Side-chain substitutions in a nanobody directed at a Cannabis sativa A/B barrel protein

This site asks a binder to cover aromatic and aliphatic side chains while accommodating the glutamates beside them. Burying the former is generally favorable, whereas burying a carboxylate without a partner is costly. The site lies mostly on helices of the stress-response A/B barrel domain-containing protein of Cannabis sativa and extends onto a loop and a strand.

Target sequence: MEKANKGVVKHLVIMKFKDGISDDQIEQMNKEYANLLNLVPSMKTLQLGKVVEMSPGNYKHGNGGYTHIFESTFESMEGVAEYTFHPAHLHLGHLYSHTFDKVLVFDYIIPITTISPNSSTS

Starting nanobody (VHH) sequence: EVQLVESGGGLVQPGGSLTLSCAASGFDLDDFSIAWYRQAPGKKRELVAGITTSGTTTYMDSVKGRFTISRDNAKNSVYLQMNSLRAEDTAVYYCAAVDPDPPFQVYWGQGTLVTVSS

Predicted complex (target, then binder):
Amino acid sequence: MEKANKGVVKHLVIMKFKDGISDDQIEQMNKEYANLLNLVPSMKTLQLGKVVEMSPGNYKHGNGGYTHIFESTFESMEGVAEYTFHPAHLHLGHLYSHTFDKVLVFDYIIPITTISPNSSTS
Amino acid sequence: EVQLVESGGGLVQPGGSLTLSCAASGFDLDDFSIAWYRQAPGKKRELVAGITTSGTTTYMDSVKGRFTISRDNAKNSVYLQMNSLRAEDTAVYYCAAVDPDPPFQVYWGQGTLVTVSS
Repeated sequence: MEKANKGVVKHLVIMKFKDGISDDQIEQMNKEYANLLNLVPSMKTLQLGKVVEMSPGNYKHGNGGYTHIFESTFESMEGVAEYTFHPAHLHLGHLYSHTFDKVLVFDYIIPITTISPNSSTS
Repeated sequence: EVQLVESGGGLVQPGGSLTLSCAASGFDLDDFSIAWYRQAPGKKRELVAGITTSGTTTYMDSVKGRFTISRDNAKNSVYLQMNSLRAEDTAVYYCAAVDPDPPFQVYWGQGTLVTVSS
């Protein structure tokens, strides 16, 4: 079946860099990841955030040691596939995969009935 | 000793068809996302078509409707059916297997030449 699921697709990369990787290397990788927005036509948005420590009394280990989150938006899973195979994305992995300690990747679909086009809701 | 071997390249006239095959040994293709890339002389390597582990496909615009990527996990192989070939499709075609899990290892084949010429 070639039909893609309808709705906006969020691509979420949650990661921790290996011990000893410098802040400069991390910033360079983040910059090059952000540049994928300019290179990969199917990638519509990209946001990068550092994980906030969330261990006040009730959340002792809420971040799992992860330090960075990349959130991108695609209009379809075919768009995520284009990103996955895009030479710029493969090149990024080649340059930086040795710096990764652990990575989680999620794709999830926001159904059309709940998505507000081109806007964030507060 | 992971290997990808492309085959099926050759000389074909414009409007003709070819089927490229990419056979894997040393690993299970059903754990990998597979794509075909091509590189013409003096040009950068470009994505032609890809198929993910879940069966999602993507195609470059200029081949949509003419090329079809498919996988046969029982034969540990991926195919690229190329129809309505044009001179601009002339290139060395490479298959690549992309591990979707960290560290996202990519394995490349050695390439097979496709020439579209009268």

All structures and effects are computed rather than measured, each effect reflecting an assessment of a predicted interface. Numbering is sequential along each chain and follows no antibody scheme.

In the starting model, target Phe85 is surrounded by binder Ser33, Ala35, Tyr37, Leu47, Thr52 and Val98, with Tyr37 hydrogen-bonded to its backbone. The binder's CDR2 meets target Met77, Ala81 and Glu82, while CDR3 reaches target Leu90, Phe100, Val103 and Val105. Each variant is built on and compared with the baseline, the best design so far. All substitutions are in the binder.

1. With Gly50Ser, Ile51Phe and Tyr59Lys in CDR2, the target is predicted to be engaged far worse than by the baseline. Originally, the first two positions graze target Phe85 and the third grazes target Glu78. The variant cannot be placed reliably, so its contacts do not reveal which substitution is responsible.

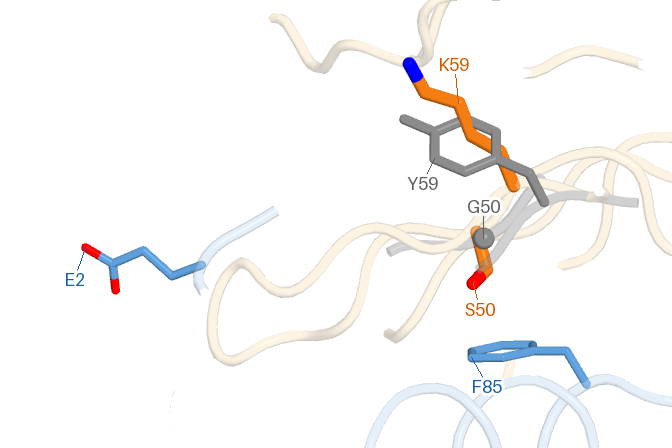
Gly50Ser and Tyr59Lys with target Glu2 and Phe85; close-ups show old side chains in gray, new ones in orange and target residues in blue. Here and below, any dashes link polar atoms that lie close in one sampled model; some don't hold up in repeat predictions, and the text doesn't count them.

2. Predicted binding by the Ser33Lys and Ala35Val variant trails far behind that of the baseline. Both original CDR1 residues are small and rest against target Phe85. No dependable complex emerges after their enlargement, possibly because too little room remains for the ring.

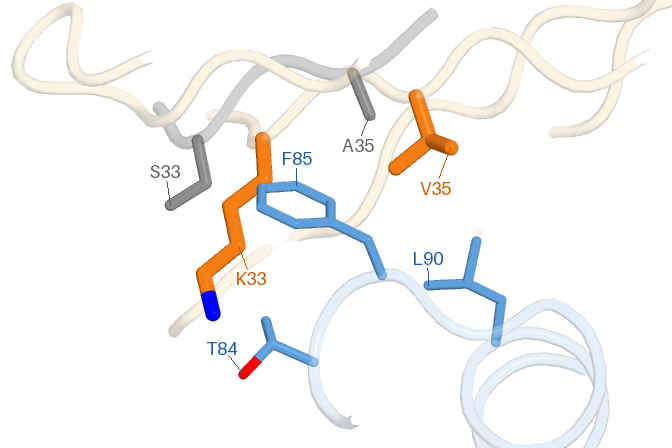
Ala35Val and Ser33Lys with target Thr84, Phe85 and Leu90.

3. After Thr58Ser in CDR2 and Phe104Tyr in CDR3, the computed affinity is much lower. Ser58, one methyl group smaller, keeps target Ala81 but loses Glu82. Residue 104 leaves the target's nonpolar Phe100, Val103 and Val105 for His89, and binder Trp108 parts from target Leu90. Reduced hydrophobic burial is a plausible cause.

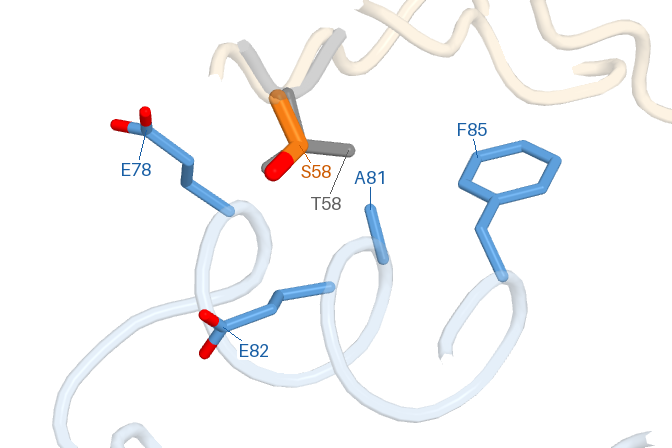
Thr58Ser with target Glu78, Ala81, Glu82 and Phe85.

4. Given Ile51Leu and Phe104Gly, the binder is expected to bind worse. Leu51 brushes target Phe85 as isoleucine does. Gly104 lacks the ring that covers target Phe100, Val103 and Val105 and only skims His94, while binder Tyr37 loses target Pro87. The missing ring is the likelier explanation, although it is not tested alone.

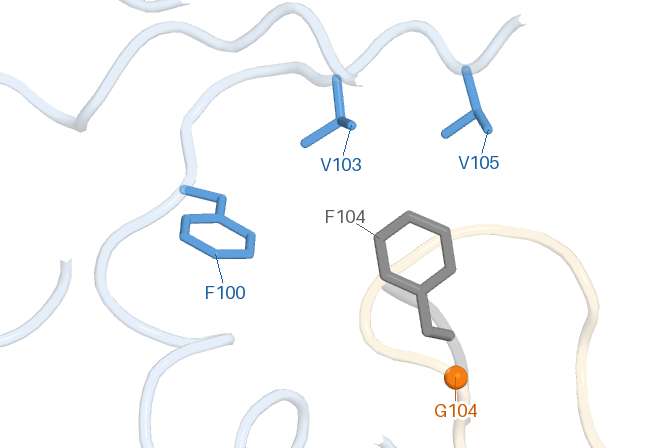
Phe104Gly with target Phe100, Val103 and Val105.

5. With Ile34Met, Thr52Leu and Asp101Gln in place, modelled engagement is better than the baseline's. In CDR2, Leu52 retains target Ala81 and Phe85 and adds Thr84, suggesting that a longer, nonpolar side chain covers the helix more fully. Binder residue 34 still only grazes target Phe85, residue 101 still has no steady partner, and Tyr37 loses target Pro87. All three substitutions are carried forward, their separate contributions unresolved.

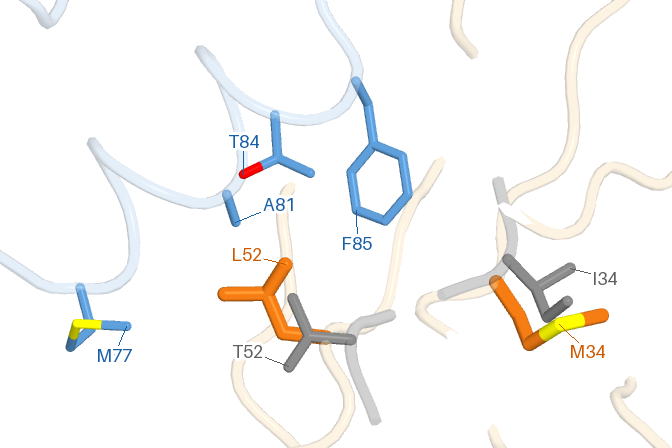
Thr52Leu and Ile34Met with target Met77, Ala81, Thr84 and Phe85.

6. Predicted binding by the Thr58Glu and Pro102Tyr variant falls below that of the new baseline. Glu58 loses target Ala81 and sets a carboxylate near target Glu82, where repulsion is likely. In CDR3, Tyr102 exchanges target Val103 for target Asp101 and Lys102. The binder shifts, and its Phe104 also leaves Val103, gaining target His89 and Gly93.

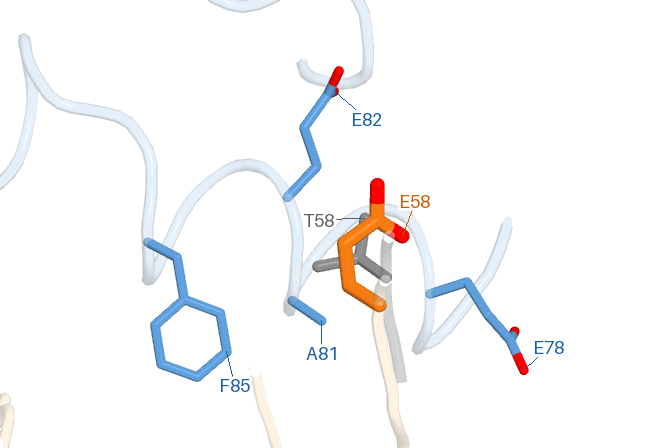
Thr58Glu with target Glu78, Ala81, Glu82 and Phe85.

7. After Phe32Tyr, Ser54Thr and Gln105Arg, one in each CDR, the predicted affinity is about the same. None of these positions contacts the target consistently before or after, which may explain why even an added charge is tolerated. The substitutions are not retained.

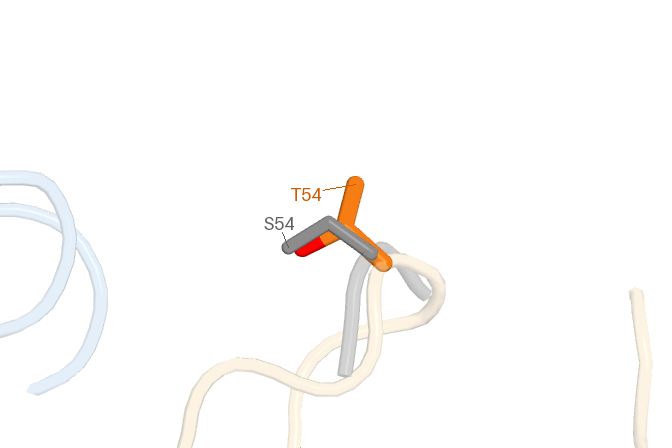
Ser54Thr, with no target residue near enough to be drawn.

8. If the binder receives Ile51Phe and Pro103Asn, it is expected to bind worse. These positions keep their marginal contacts with target Phe85 and Ser97, respectively. Elsewhere, binder Leu52 gains target Val80, binder Thr58 trades target Glu82 for Phe85, and binder Pro102 loses target Val103. The effect may therefore be indirect, acting through loop shape.

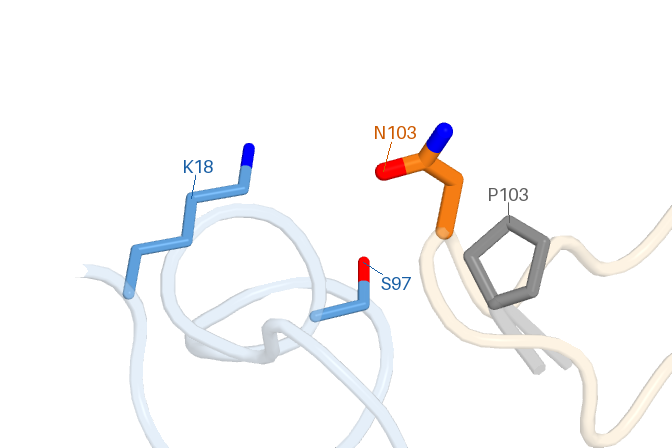
Pro103Asn with target Lys18 and Ser97.

9. With Ala35Trp and Pro102Met in place, predicted engagement is far poorer. In the baseline, the alanine lies against target Phe85 and the proline against target Val103, but the variant has no trustworthy bound arrangement. An indole probably cannot fit where a methyl group meets Phe85, though losing the proline may also contribute.

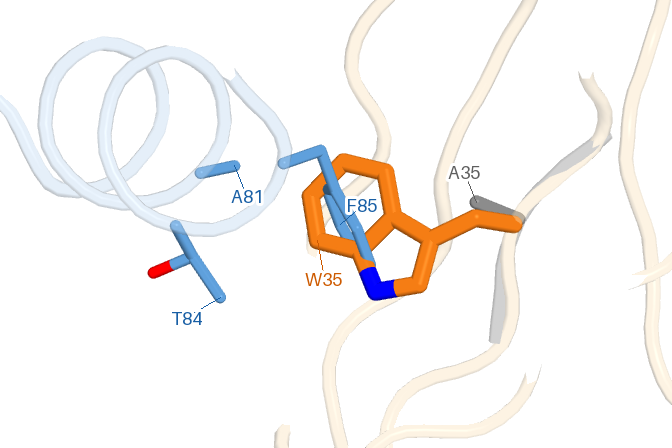
Ala35Trp, laid onto the earlier design's pose, with target Ala81, Thr84 and Phe85.

10. Computed binding by the Ser33Asp and Ser54Asn variant surpasses that of the baseline. Asp33 rests against target Phe85 as serine does, and Asn54 brings a previously unengaged CDR2 position into light contact with target Met77. These small differences do not clearly explain the gain. Both substitutions join the baseline.

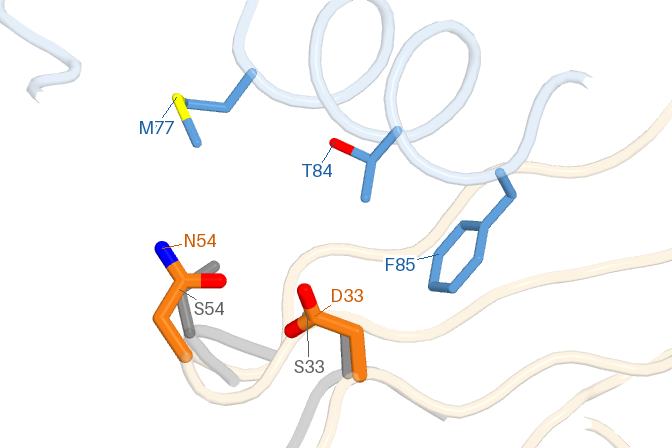
Ser33Asp and Ser54Asn with target Met77, Thr84 and Phe85.

11. After Asp28Ile and Pro103Gly, the modelled affinity is lower. Position 28 in CDR1 has no steady partner in either form. Gly103 turns a glancing contact with target Ser97 into a backbone hydrogen bond, but binder Phe104 loses target Val103 and gains His89 and Gly93. The flexibility of glycine may cost more than the new bond returns.

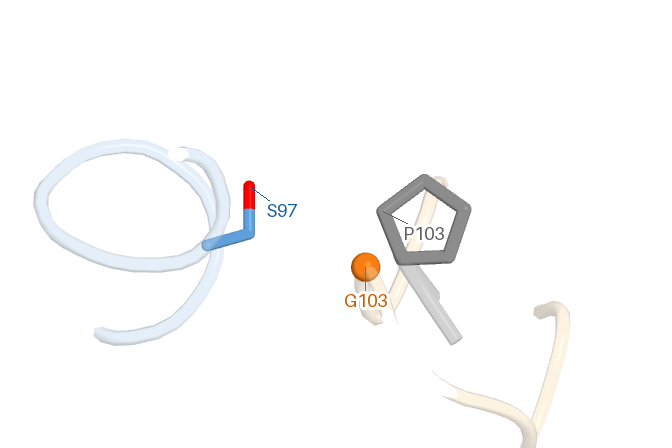
Pro103Gly with target Ser97.

12. Given Asp28Thr, Thr58Val and Pro103Gly, the binder is predicted to bind less well. Thr28 remains unengaged, while Val58, lacking the hydroxyl, keeps target Ala81 and swaps Glu82 for Phe85. Gly103 again bonds to target Ser97, and binder Asp33 gains target Thr84. Binder Phe104 again loses target Val103, consistent with a disturbed CDR3.

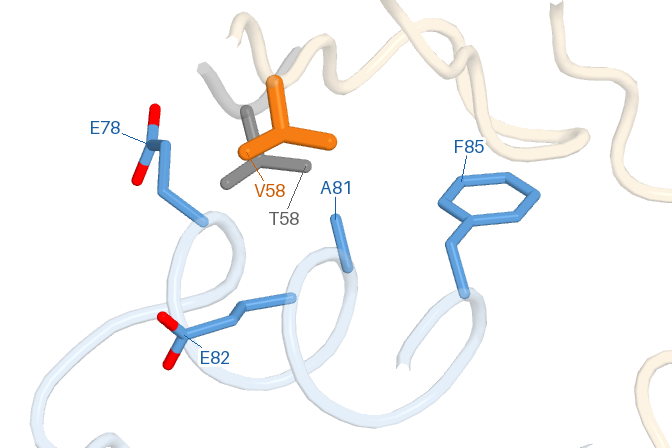
Thr58Val with target Glu78, Ala81, Glu82 and Phe85.

13. With Asn54Ser, Pro102Gly and Val106Leu in place, computed engagement is worse. Ser54 still skims target Met77, but Gly102 keeps little of proline's contact with target Val103. The longer Leu106 in CDR3 settles onto target Leu90 as binder Val98 leaves it, apparently exchanging one contact for another. Binder Phe104 trades target Val103 for His89, and binder Asp33 gains target Thr84.

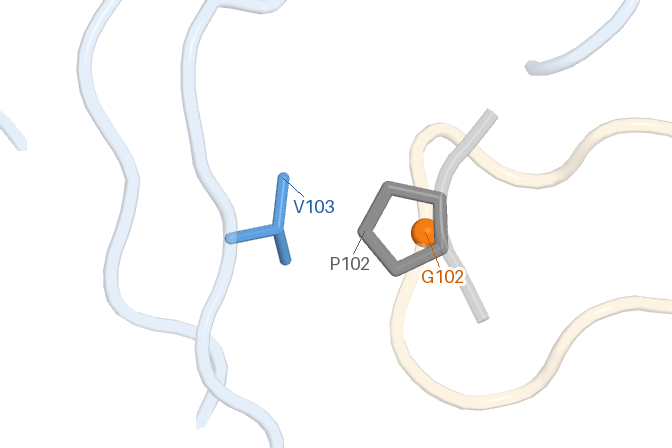
Pro102Gly with target Val103.

14. Predicted binding by the Pro102Gly and Pro103Gly variant trails that of the baseline. The binder moves, Gly102 disengages, and Gly103 only brushes target Gly93, Ser97, Phe100 and Val103. New contacts include a hydrogen bond from binder Gln101 to the backbone of target Val105, but binder Val98 and Phe104 lose target Leu90 and Val103, respectively. With only the prolines changed, the result suggests that their rigid rings help position CDR3.

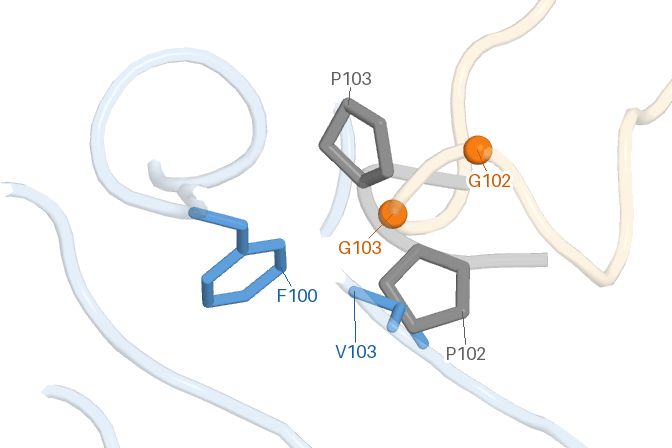
Pro103Gly and Pro102Gly with target Phe100 and Val103, the old binder laid onto the new pose.

15. After Asp33Glu, Asn54Glu and Phe104Tyr, the expected affinity is lower. Each position keeps its target partners: Phe85 for residue 33, marginally Met77 for 54, and Phe100 and Val103 for 104. The contacts thus leave the decline unexplained, although extra negative charge near an acidic helix or a hydroxyl on a nonpolar patch could be unfavorable.

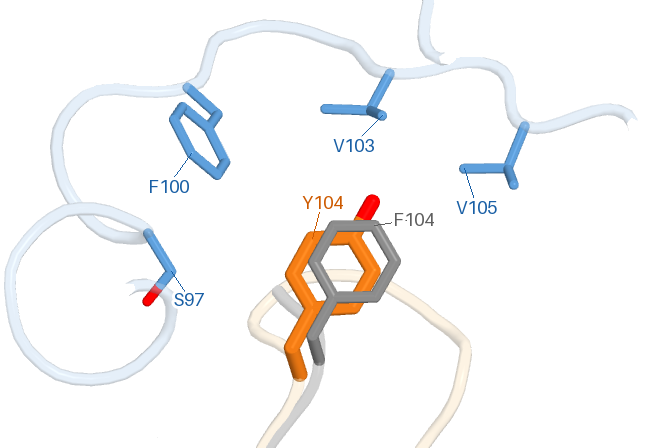
Phe104Tyr with target Ser97, Phe100, Val103 and Val105.

16. If the binder is given only Thr58Val and Pro103Gly, it is predicted to bind worse, so the decline in variant 12 does not require Asp28Thr. Val58 adds target Phe85 to Ala81 and Glu82, Gly103 bonds to target Ser97, and binder Asp33 gains target Thr84. These added contacts do not account for a loss, which may instead reflect loop flexibility or the missing hydroxyl.

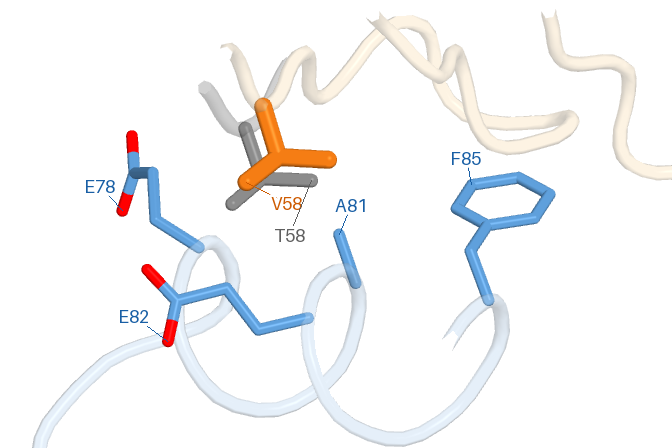
Thr58Val with target Glu78, Ala81, Glu82 and Phe85.

17. With Ala35Ile, Thr58Ala and Phe104Ile in place, modelled engagement is far worse. Ile35 still meets target Phe85, but binder Val98 loses that residue, and binder Tyr37 loses both its hydrogen bond and target Leu90, suggesting crowding. Ala58 keeps the threonine's partners. Ile104 leaves target Phe100 and Val103 for packing and a backbone hydrogen bond at Ser97. A salt bridge from binder Lys64 to target Glu82 and contact between binder Pro102 and target Phe100 fail to compensate.

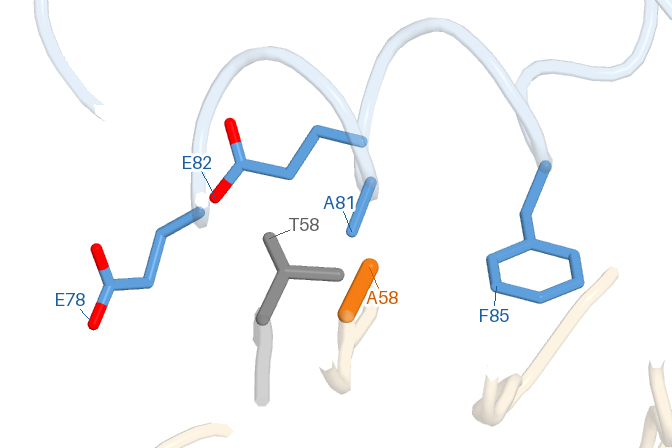
Thr58Ala with target Glu78, Ala81, Glu82 and Phe85.

18. Computed binding by the Met34Gly, Ile51Asn and Leu52Tyr variant falls far short of the baseline's, and its placement is uncertain. Binder residues 34 and 51 scarcely reach target Phe85 in the baseline and typically face a nanobody's core, which glycine and asparagine could weaken. Tyrosine may also be too large for leucine's place against target Ala81, Thr84 and Phe85.

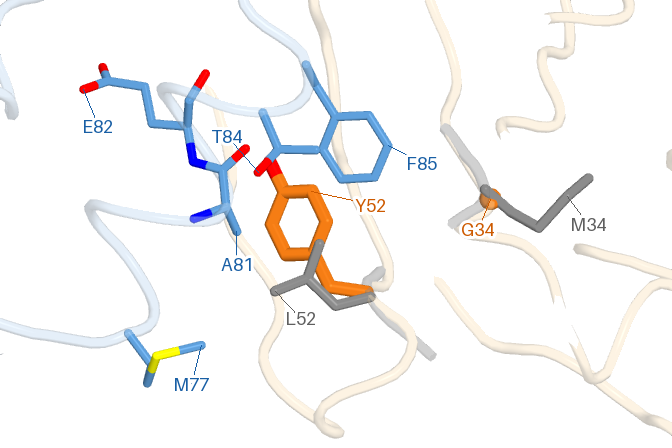
Leu52Tyr and Met34Gly, laid onto the earlier design's pose, with target Met77, Ala81, Glu82, Thr84 and Phe85.

19. After Pro102Gly, Gln105Lys and Val106Leu, the predicted affinity is much lower. Binder residues 102 and 104 both lose target Val103, the latter gaining His89 and Gly93. Leu106 closes on target Leu90, binder Asp33 gains target Thr84, and Lys105 finds no steady partner. These changes resemble those in variant 13 and do not clearly explain the larger decline.

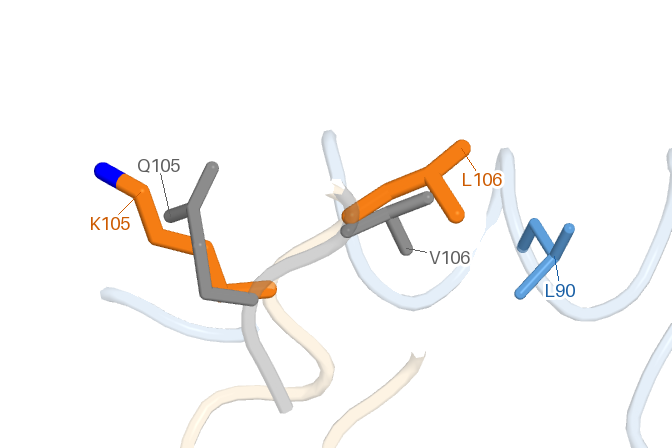
Val106Leu and Gln105Lys with target Leu90.

The best design overall is variant 10, which carries Ser33Asp, Ile34Met, Thr52Leu, Ser54Asn and Asp101Gln. It is predicted to bind far better than the starting nanobody, and its interface is modelled with confidence.

Final sequence: EVQLVESGGGLVQPGGSLTLSCAASGFDLDDFDMAWYRQAPGKKRELVAGILTNGTTTYMDSVKGRFTISRDNAKNSVYLQMNSLRAEDTAVYYCAAVDPQPPFQVYWGQGTLVTVSS

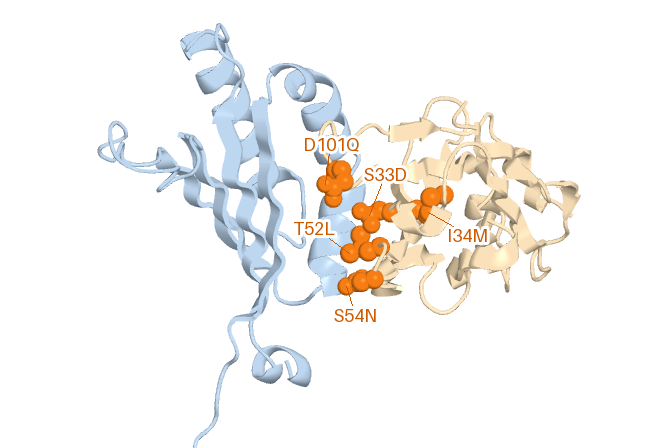
The final complex, with the target in pale blue, the binder in pale orange and side chains that differ from the start as orange spheres.

The predictions favor a close enclosure of target Phe85 by binder Asp33, Ala35, Tyr37, Leu47, Leu52 and Val98, with Tyr37 hydrogen-bonded to its backbone and both Tyr37 and Val98 covering target Leu90. Position 35 appears to need a small side chain, 33 a short one and 52 a medium aliphatic one. Alongside, binder Thr56 meets target Met77, Thr58 meets target Ala81 and Glu82, and Lys64 forms a salt bridge with target Glu78. In CDR3, the models favor prolines at 102 and 103 followed by Phe104, which covers target Phe100 and Val103.

The predictions disfavor bulk at binder position 35, long charged residues at 33, an acid at 58, glycine in place of either proline, and replacement of Phe104. Because substitutions are always tested in groups, these positional preferences remain inferences. Preserving the nonpolar packing and the stiffness of CDR3 appears to matter more than adding a peripheral hydrogen bond.